Interviewer: The target is a DUF5063 domain-containing protein from Bacteroidota: MNELIEIIDVICEFGLYEDLTIDNKEETLEQSLVRLYSYTFELHPKSSESDESNYLDFDKNLFPNVVENVSLNLADFGYYHTVLNANEVSQNVENGIGDAVDDLSDIIYDLLEVKWRIEKNSLADGLWYFQFIFQAHTKEHLINLLNYLLFKK

The starting design is an 88-residue minibinder: MSLRERLLEELRKKFPDLPDESMAELEAILVKLVARFERKYEVSLEEDPNGKLFVVFRNKRDGEITRGSLGGFLRAVYQYWERIRRRR

Computed backbone of the complex, before any changes:
Amino acid sequence: MNELIEIIDVICEFGLYEDLTIDNKEETLEQSLVRLYSYTFELHPKSSESDESNYLDFDKNLFPNVVENVSLNLADFGYYHTVLNANEVSQNVENGIGDAVDDLSDIIYDLLEVKWRIEKNSLADGLWYFQFIFQAHTKEHLINLLNYLLFKK
Amino acid sequence: MSLRERLLEELRKKFPDLPDESMAELEAILVKLVARFERKYEVSLEEDPNGKLFVVFRNKRDGEITRGSLGGFLRAVYQYWERIRRRR
């Protein structure tokens, strides 16, 4: 458990502080993203609390500067080309534009909500949400960002 | 009734005031997410002795089970839909 929180904290610091002072920011970020993904194979969360009427909703406005802070900490992050529906190989290729700042910001907001749910609702709720949101949203951004980092000069 | 039909029914019950267009978008998101989860998990519903429904994910590789309340699952789907529509 402590390992997951450590990973979350390292990643989220890129969005929580405008002047992150760690060495080798990109290498630290890449390592943490890989550790996060690897950790998802060890996660076995218990069921969440049954009384949903008492759960508080996460409010992204608690952390209004994530995109700005990511931009400041990783100033050379930019755009990249991507292929939509890549598993459907056809002559009608649909292209998109990805944004590494937005990828990391989306990951951070997902992880901030995980941590918030652990603190405000319950450990079980936070771990369940991590499993849910990682599969639904976080993993795609993580994979895209890692691919971006591979080709970034 | 299939799992998807049941989940769509419960989604409509949970958000009865959504306009038809918004509900159709939300339903499409739910179907897409369930399909995504089904690549890794067997997904089912279970009911506790008090009648409360839970969404159960059984990992196909090792049989490990994760479960959460149906209401919590549907709220998470709704929150995800709101996030992606606002980024436009």

Where do they meet?

Designer: The binder covers the target's helical patch of W128, F132, A136 and H137, flanked by loops and charged residues such as E52, D102 and D106. Structures and outcomes here are all computed, with no binding measured.

Interviewer: The first trial is G68→P, at a binder loop glycine that grazes target S48 and W128. How do you rate this replacement?

Designer: Beneficial, most likely, and it becomes the running best. Proline rests against W128 and may stiffen the loop. Binder T66 also reaches W128, though a backbone hydrogen bond to target S48 goes.

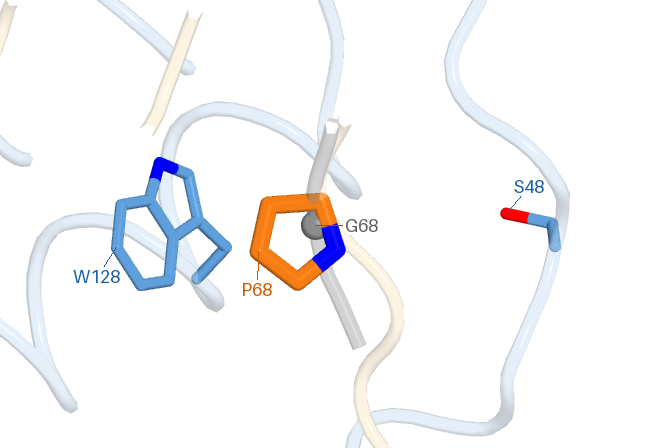
G68→P beside target S48 and W128, with the old side chain gray, the new orange and target residues blue. In every panel, a dashed line is a polar contact in that particular model; some don't hold up in repeat predictions, and the text doesn't count them.

Interviewer: T66, on a strand, touches target W128 and hydrogen-bonds to Q131; P68 lies against W128. Is T66→V/P68→V a gain, loss or neutral?

Designer: A predicted loss. V68 keeps W128, but V66 shifts to target P45. Losing either threonine's hydroxyl or proline's rigidity could explain it.

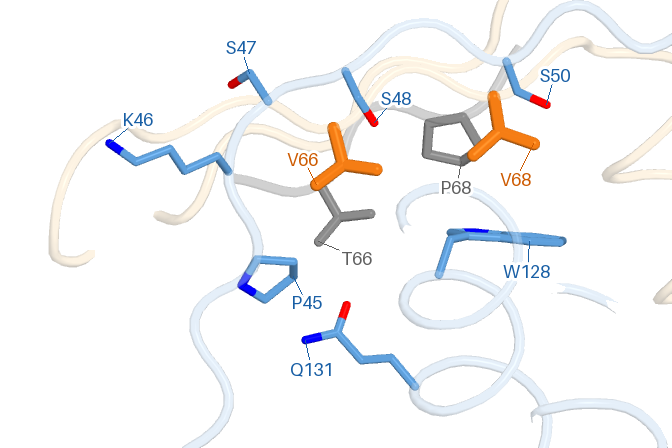
T66→V/P68→V near target P45, W128 and Q131.

Interviewer: Loop residue S69 hydrogen-bonds to target E52, and G72, in the third helix, brushes E52 and W128. Is S69→A/G72→A stronger or weaker than the running best?

Designer: Neither, about on par in the prediction. A69 loses the bond, but A72's backbone makes one to E52, perhaps compensating.

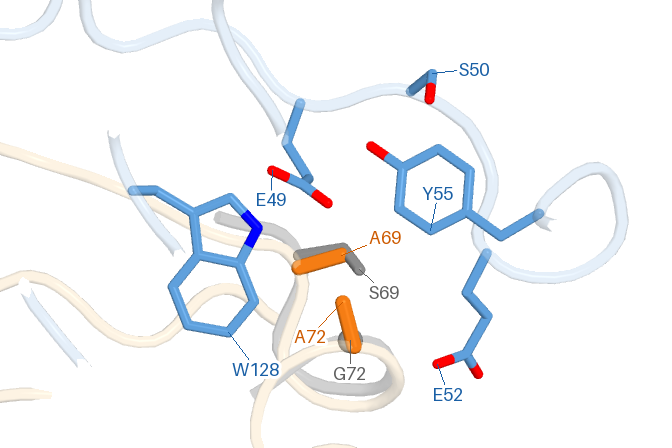
S69→A/G72→A near target S50, E52 and W128.

Interviewer: L33, in the second helix, sits against target F132 and A136; strand residue K52 skims target S50 and E52. Does L33→Y/K52→Y improve affinity?

Designer: No, predicted affinity drops sharply, and no reliable bound arrangement emerges. Tyrosine may crowd position 33, but either replacement could be responsible.

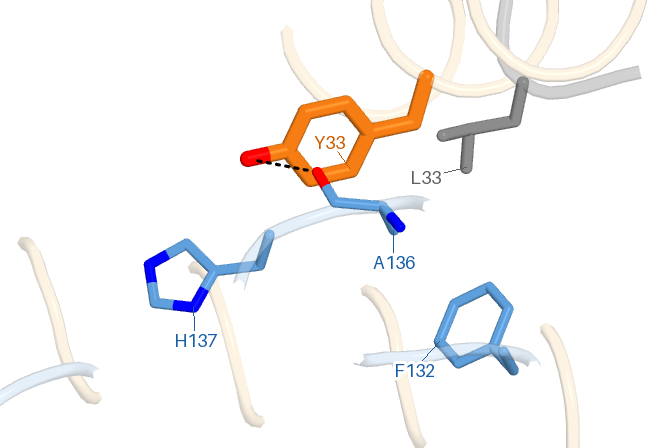
L33→Y beside target F132, A136 and H137.

Interviewer: Loop residue R67 forms a salt bridge with target E49. R83, in the third helix, forms one with D110 and hydrogen-bonds to Y129. Does R67→Y/R83→Y strengthen or weaken binding?

Designer: It is predicted to weaken it. Y67 touches target S47, while Y83 meets H137 and hydrogen-bonds to D106. These apparently don't repay two lost salt bridges.

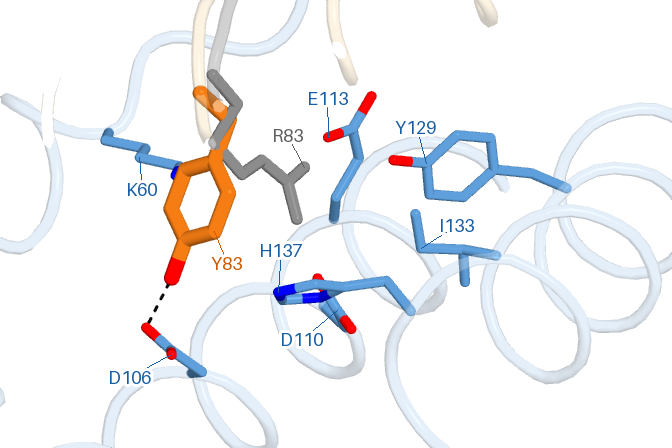
R83→Y among target D106, D110, Y129 and H137.

Interviewer: R36, in the second helix, hydrogen-bonds to the backbone of target Q135 and A136. Does R36→K leave binding intact?

Designer: Yes, essentially untouched in the model. Lysine hardly reaches either residue, so those bonds seem dispensable, at least while a long, positive side chain remains.

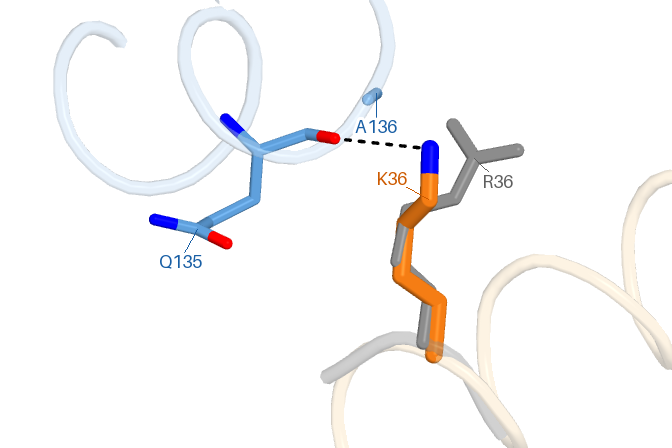
R36→K beside target Q135 and A136.

Interviewer: Its neighbor F37 lies against target F132 and Q135. How do you rate F37→H?

Designer: Harmful, most likely. Histidine touches the same pair, but its smaller, more polar ring probably suits F132 less well.

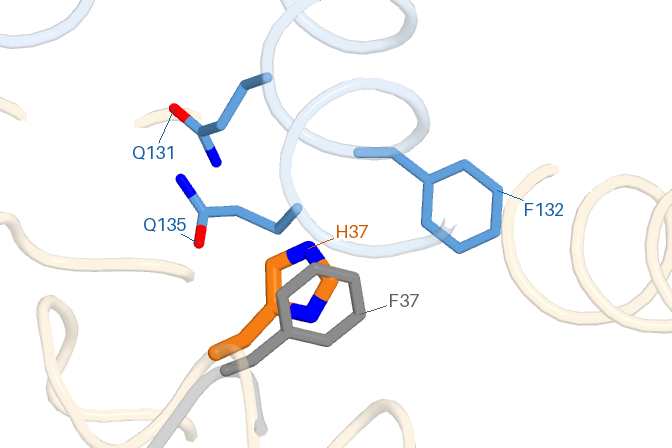
F37→H beside target F132 and Q135.

Interviewer: Now F37→W/E64→Q, changing that phenylalanine and a strand glutamate touching target H44. Gain, loss or neutral?

Designer: A large predicted loss. Q64 keeps H44, W37 meets target Q131 and F132, and binder R61 loses a hydrogen bond to target F41's backbone. Tryptophan may be too bulky, though its effect isn't isolated.

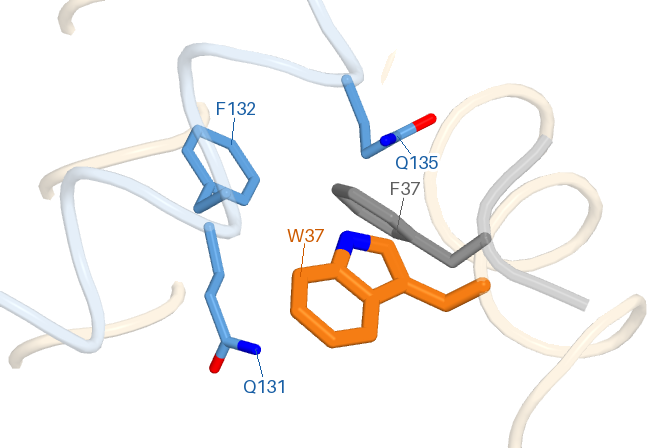
F37→W beside target Q131, F132 and Q135.

Interviewer: R36→F/G72→H replaces the arginine bonded to the target's backbone and the glycine near E52 and W128. Stronger or weaker?

Designer: Far weaker by prediction, with no dependable model of the complex. Both positions take on rings, and this trial can't separate their effects.

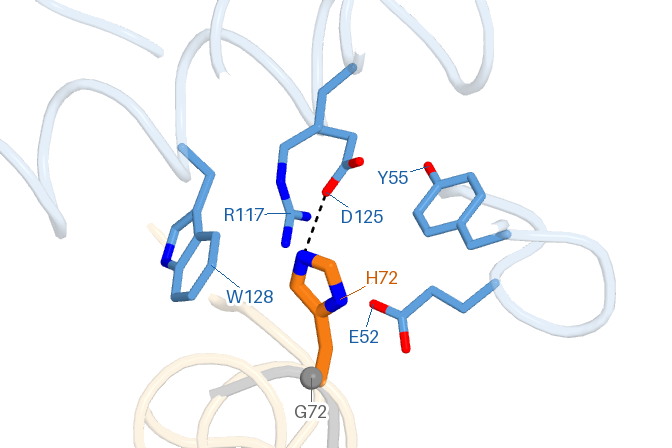
G72→H near target E52, Y55, D125 and W128.

Interviewer: Strand residue I65 makes a backbone hydrogen bond with target S47. Does I65→V improve affinity?

Designer: No, computed affinity is steady. Valine only grazes target P45 and the bond goes, suggesting this edge contact matters little.

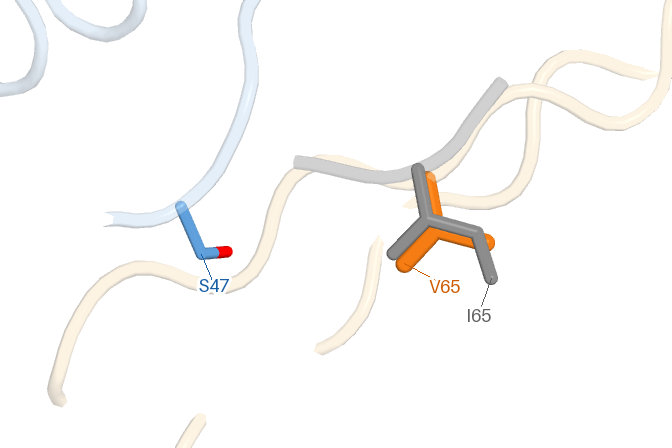
I65→V near target S47.

Interviewer: A76, in the third helix, nestles against target W128 and F132. Does A76→G strengthen or weaken binding?

Designer: It is predicted to weaken it greatly, leaving no trustworthy placement. Glycine removes the methyl between those rings and may also loosen the helix.

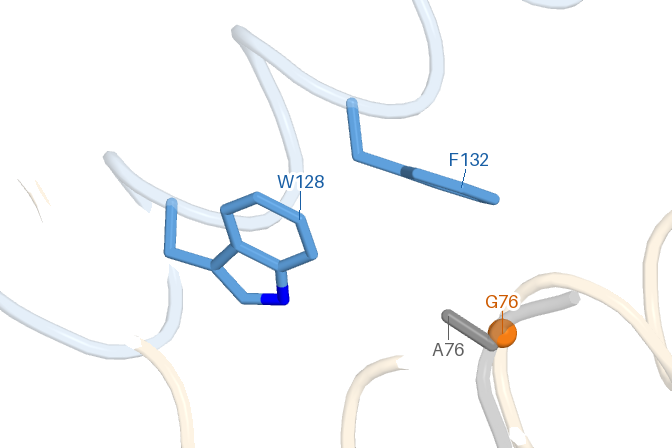
A76→G beside target W128 and F132.

Interviewer: R83 still pairs with target D110 and Y129. Does R83→L leave binding intact?

Designer: No, it impairs modelled binding. Leucine touches target H137 but can make neither polar bond, which probably costs it in these charged surroundings.

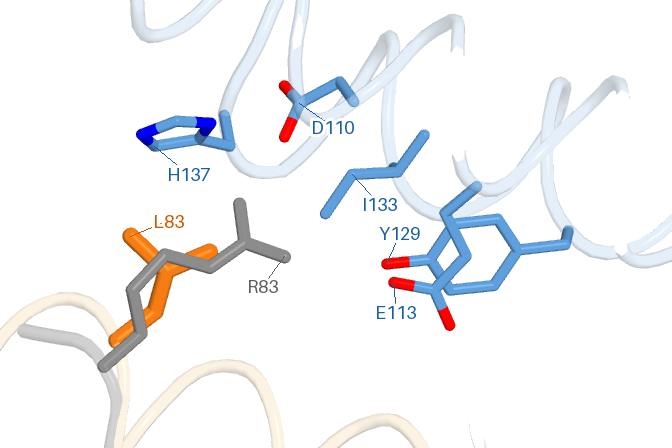
R83→L near target D110, Y129 and H137.

Interviewer: G72 brushes target E52 and W128. Y80, further along the helix, touches H137 and hydrogen-bonds to A136's backbone. How do you rate G72→H/Y80→L?

Designer: Beneficial, most likely, and both enter the running best. H72 fills space against target E52, Y55 and W128 and hydrogen-bonds to D125, while L80 keeps H137. Neither earns sole credit. The result hints that R36→F caused the earlier collapse, though position 80 differs too.

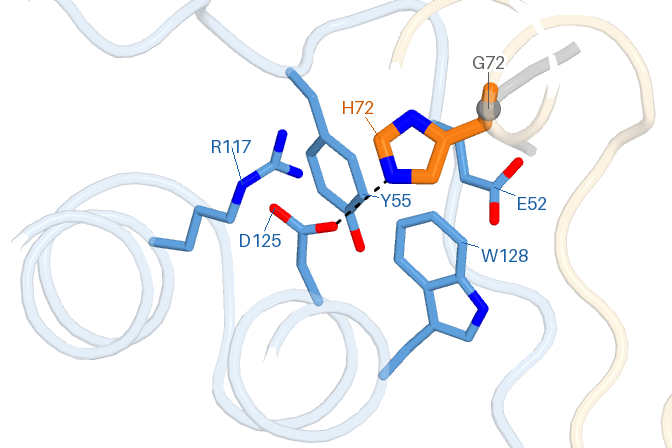
G72→H among target E52, Y55, D125 and W128.

Interviewer: R36 bonds to the target's backbone, and L80 touches H137. Is R36→V/L80→M a gain, loss or neutral?

Designer: A large predicted loss. M80 adds contact with target A136, while V36 scarcely reaches Q135. Since lysine is tolerated, position 36 may need length or charge, but methionine could share the blame.

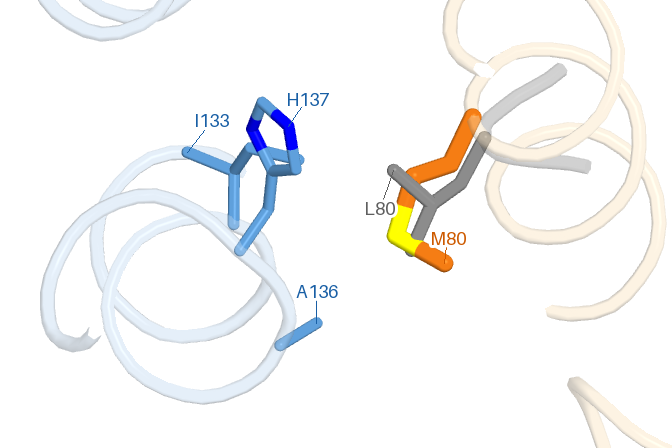
L80→M beside target A136 and H137.

Interviewer: Back to A76, against target W128 and F132. Is A76→V stronger or weaker?

Designer: Weaker, the prediction says, although valine adds target Y129. Alongside glycine's result, that suggests a snug spot sized for alanine, which also favors helices more than either.

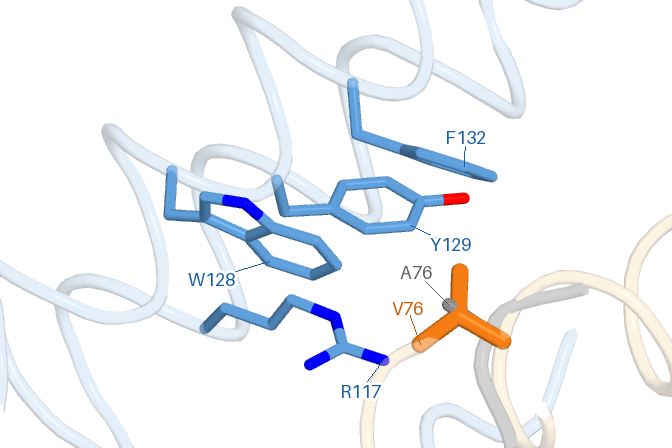
A76→V among target W128, Y129 and F132.

Interviewer: H72 contacts target E52, Y55, W128 and D125, and R83 pairs with D110. Does H72→N/R83→T improve affinity?

Designer: Yes, predicted affinity improves, making this the running best. N72 keeps W128 and hydrogen-bonds to both target R117 and D125, plausibly because its amide can accept and donate. T83 hydrogen-bonds to target K60, and binder F73 gains contact with W128.

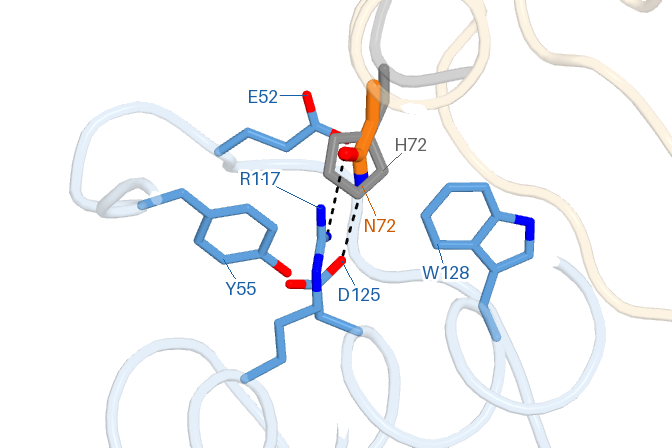
H72→N near target R117, D125 and W128.

Interviewer: R36 bonds to the backbone of target Q135 and A136, and T83 to K60. Does R36→K/T83→R strengthen or weaken binding?

Designer: Neither; predicted binding stays about the same, so the running best stands. K36 loses its bonds. R83 regains target D110 but sits near the positive K60, perhaps cancelling the benefit.

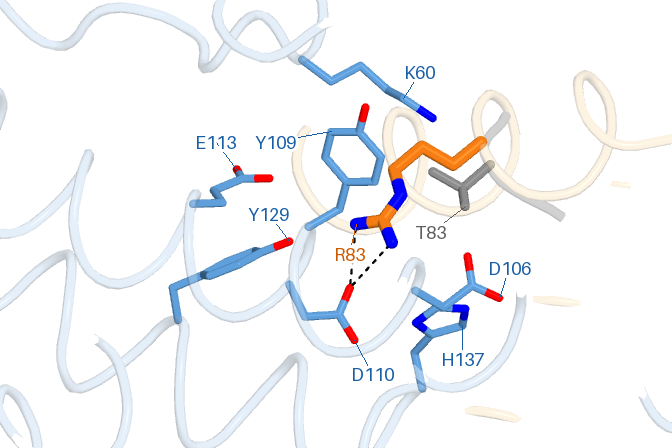
T83→R near target K60 and D110.

Interviewer: N72 links target R117 and D125 and touches W128. Does N72→H leave binding intact?

Designer: No, it badly impairs predicted binding. Histidine keeps D125 and W128 and regains E52 and Y55, but the R117 bond goes, as does binder F73's contact with W128. With T83 present, asparagine is clearly preferred, probably for that double link.

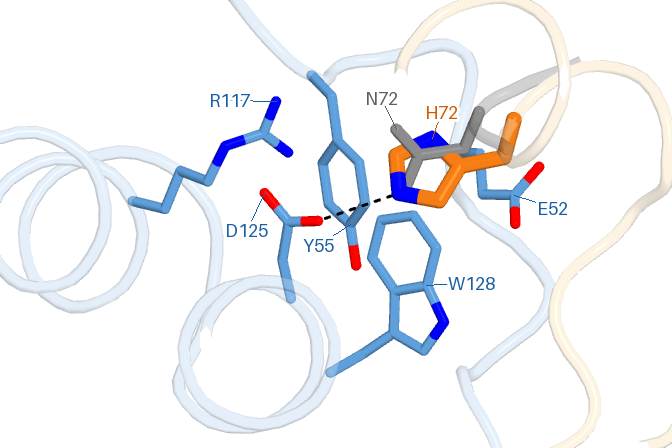
N72→H among target E52, Y55, R117, D125 and W128.

Interviewer: Which design is best overall?

Designer: The one carrying G68→P/G72→N/Y80→L/R83→T, predicted to be far better than the start, with a confidently modelled interface: MSLRERLLEELRKKFPDLPDESMAELEAILVKLVARFERKYEVSLEEDPNGKLFVVFRNKRDGEITRPSLGNFLRAVYQLWETIRRRR

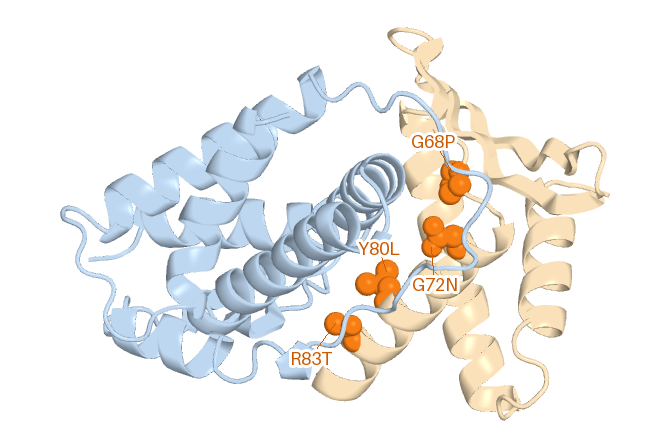
The final complex, target pale blue and binder pale orange, with side chains that differ from the start as orange spheres.

Interviewer: What does this target want from a binder?

Designer: The predictions favor close nonpolar packing on target W128 and F132, especially from binder P68, F37 and A76, supported by L33 and F73, with L80 against target H137. Around that core they favor polar partners: asparagine at 72 for target R117 and D125, a long positive side chain at 36, and threonine or arginine at 83. Binder T66 bonds to target Q131 and R87 pairs with D102 and D106, though neither is tested alone.

They argue against resizing A76, or putting histidine at 37 or leucine at 83. Less certainly, since these come in pairs, they disfavor larger rings at 33 and 37, and phenylalanine or valine at 36. Extra contacts alone, as valine at 76 shows, don't ensure better predicted binding.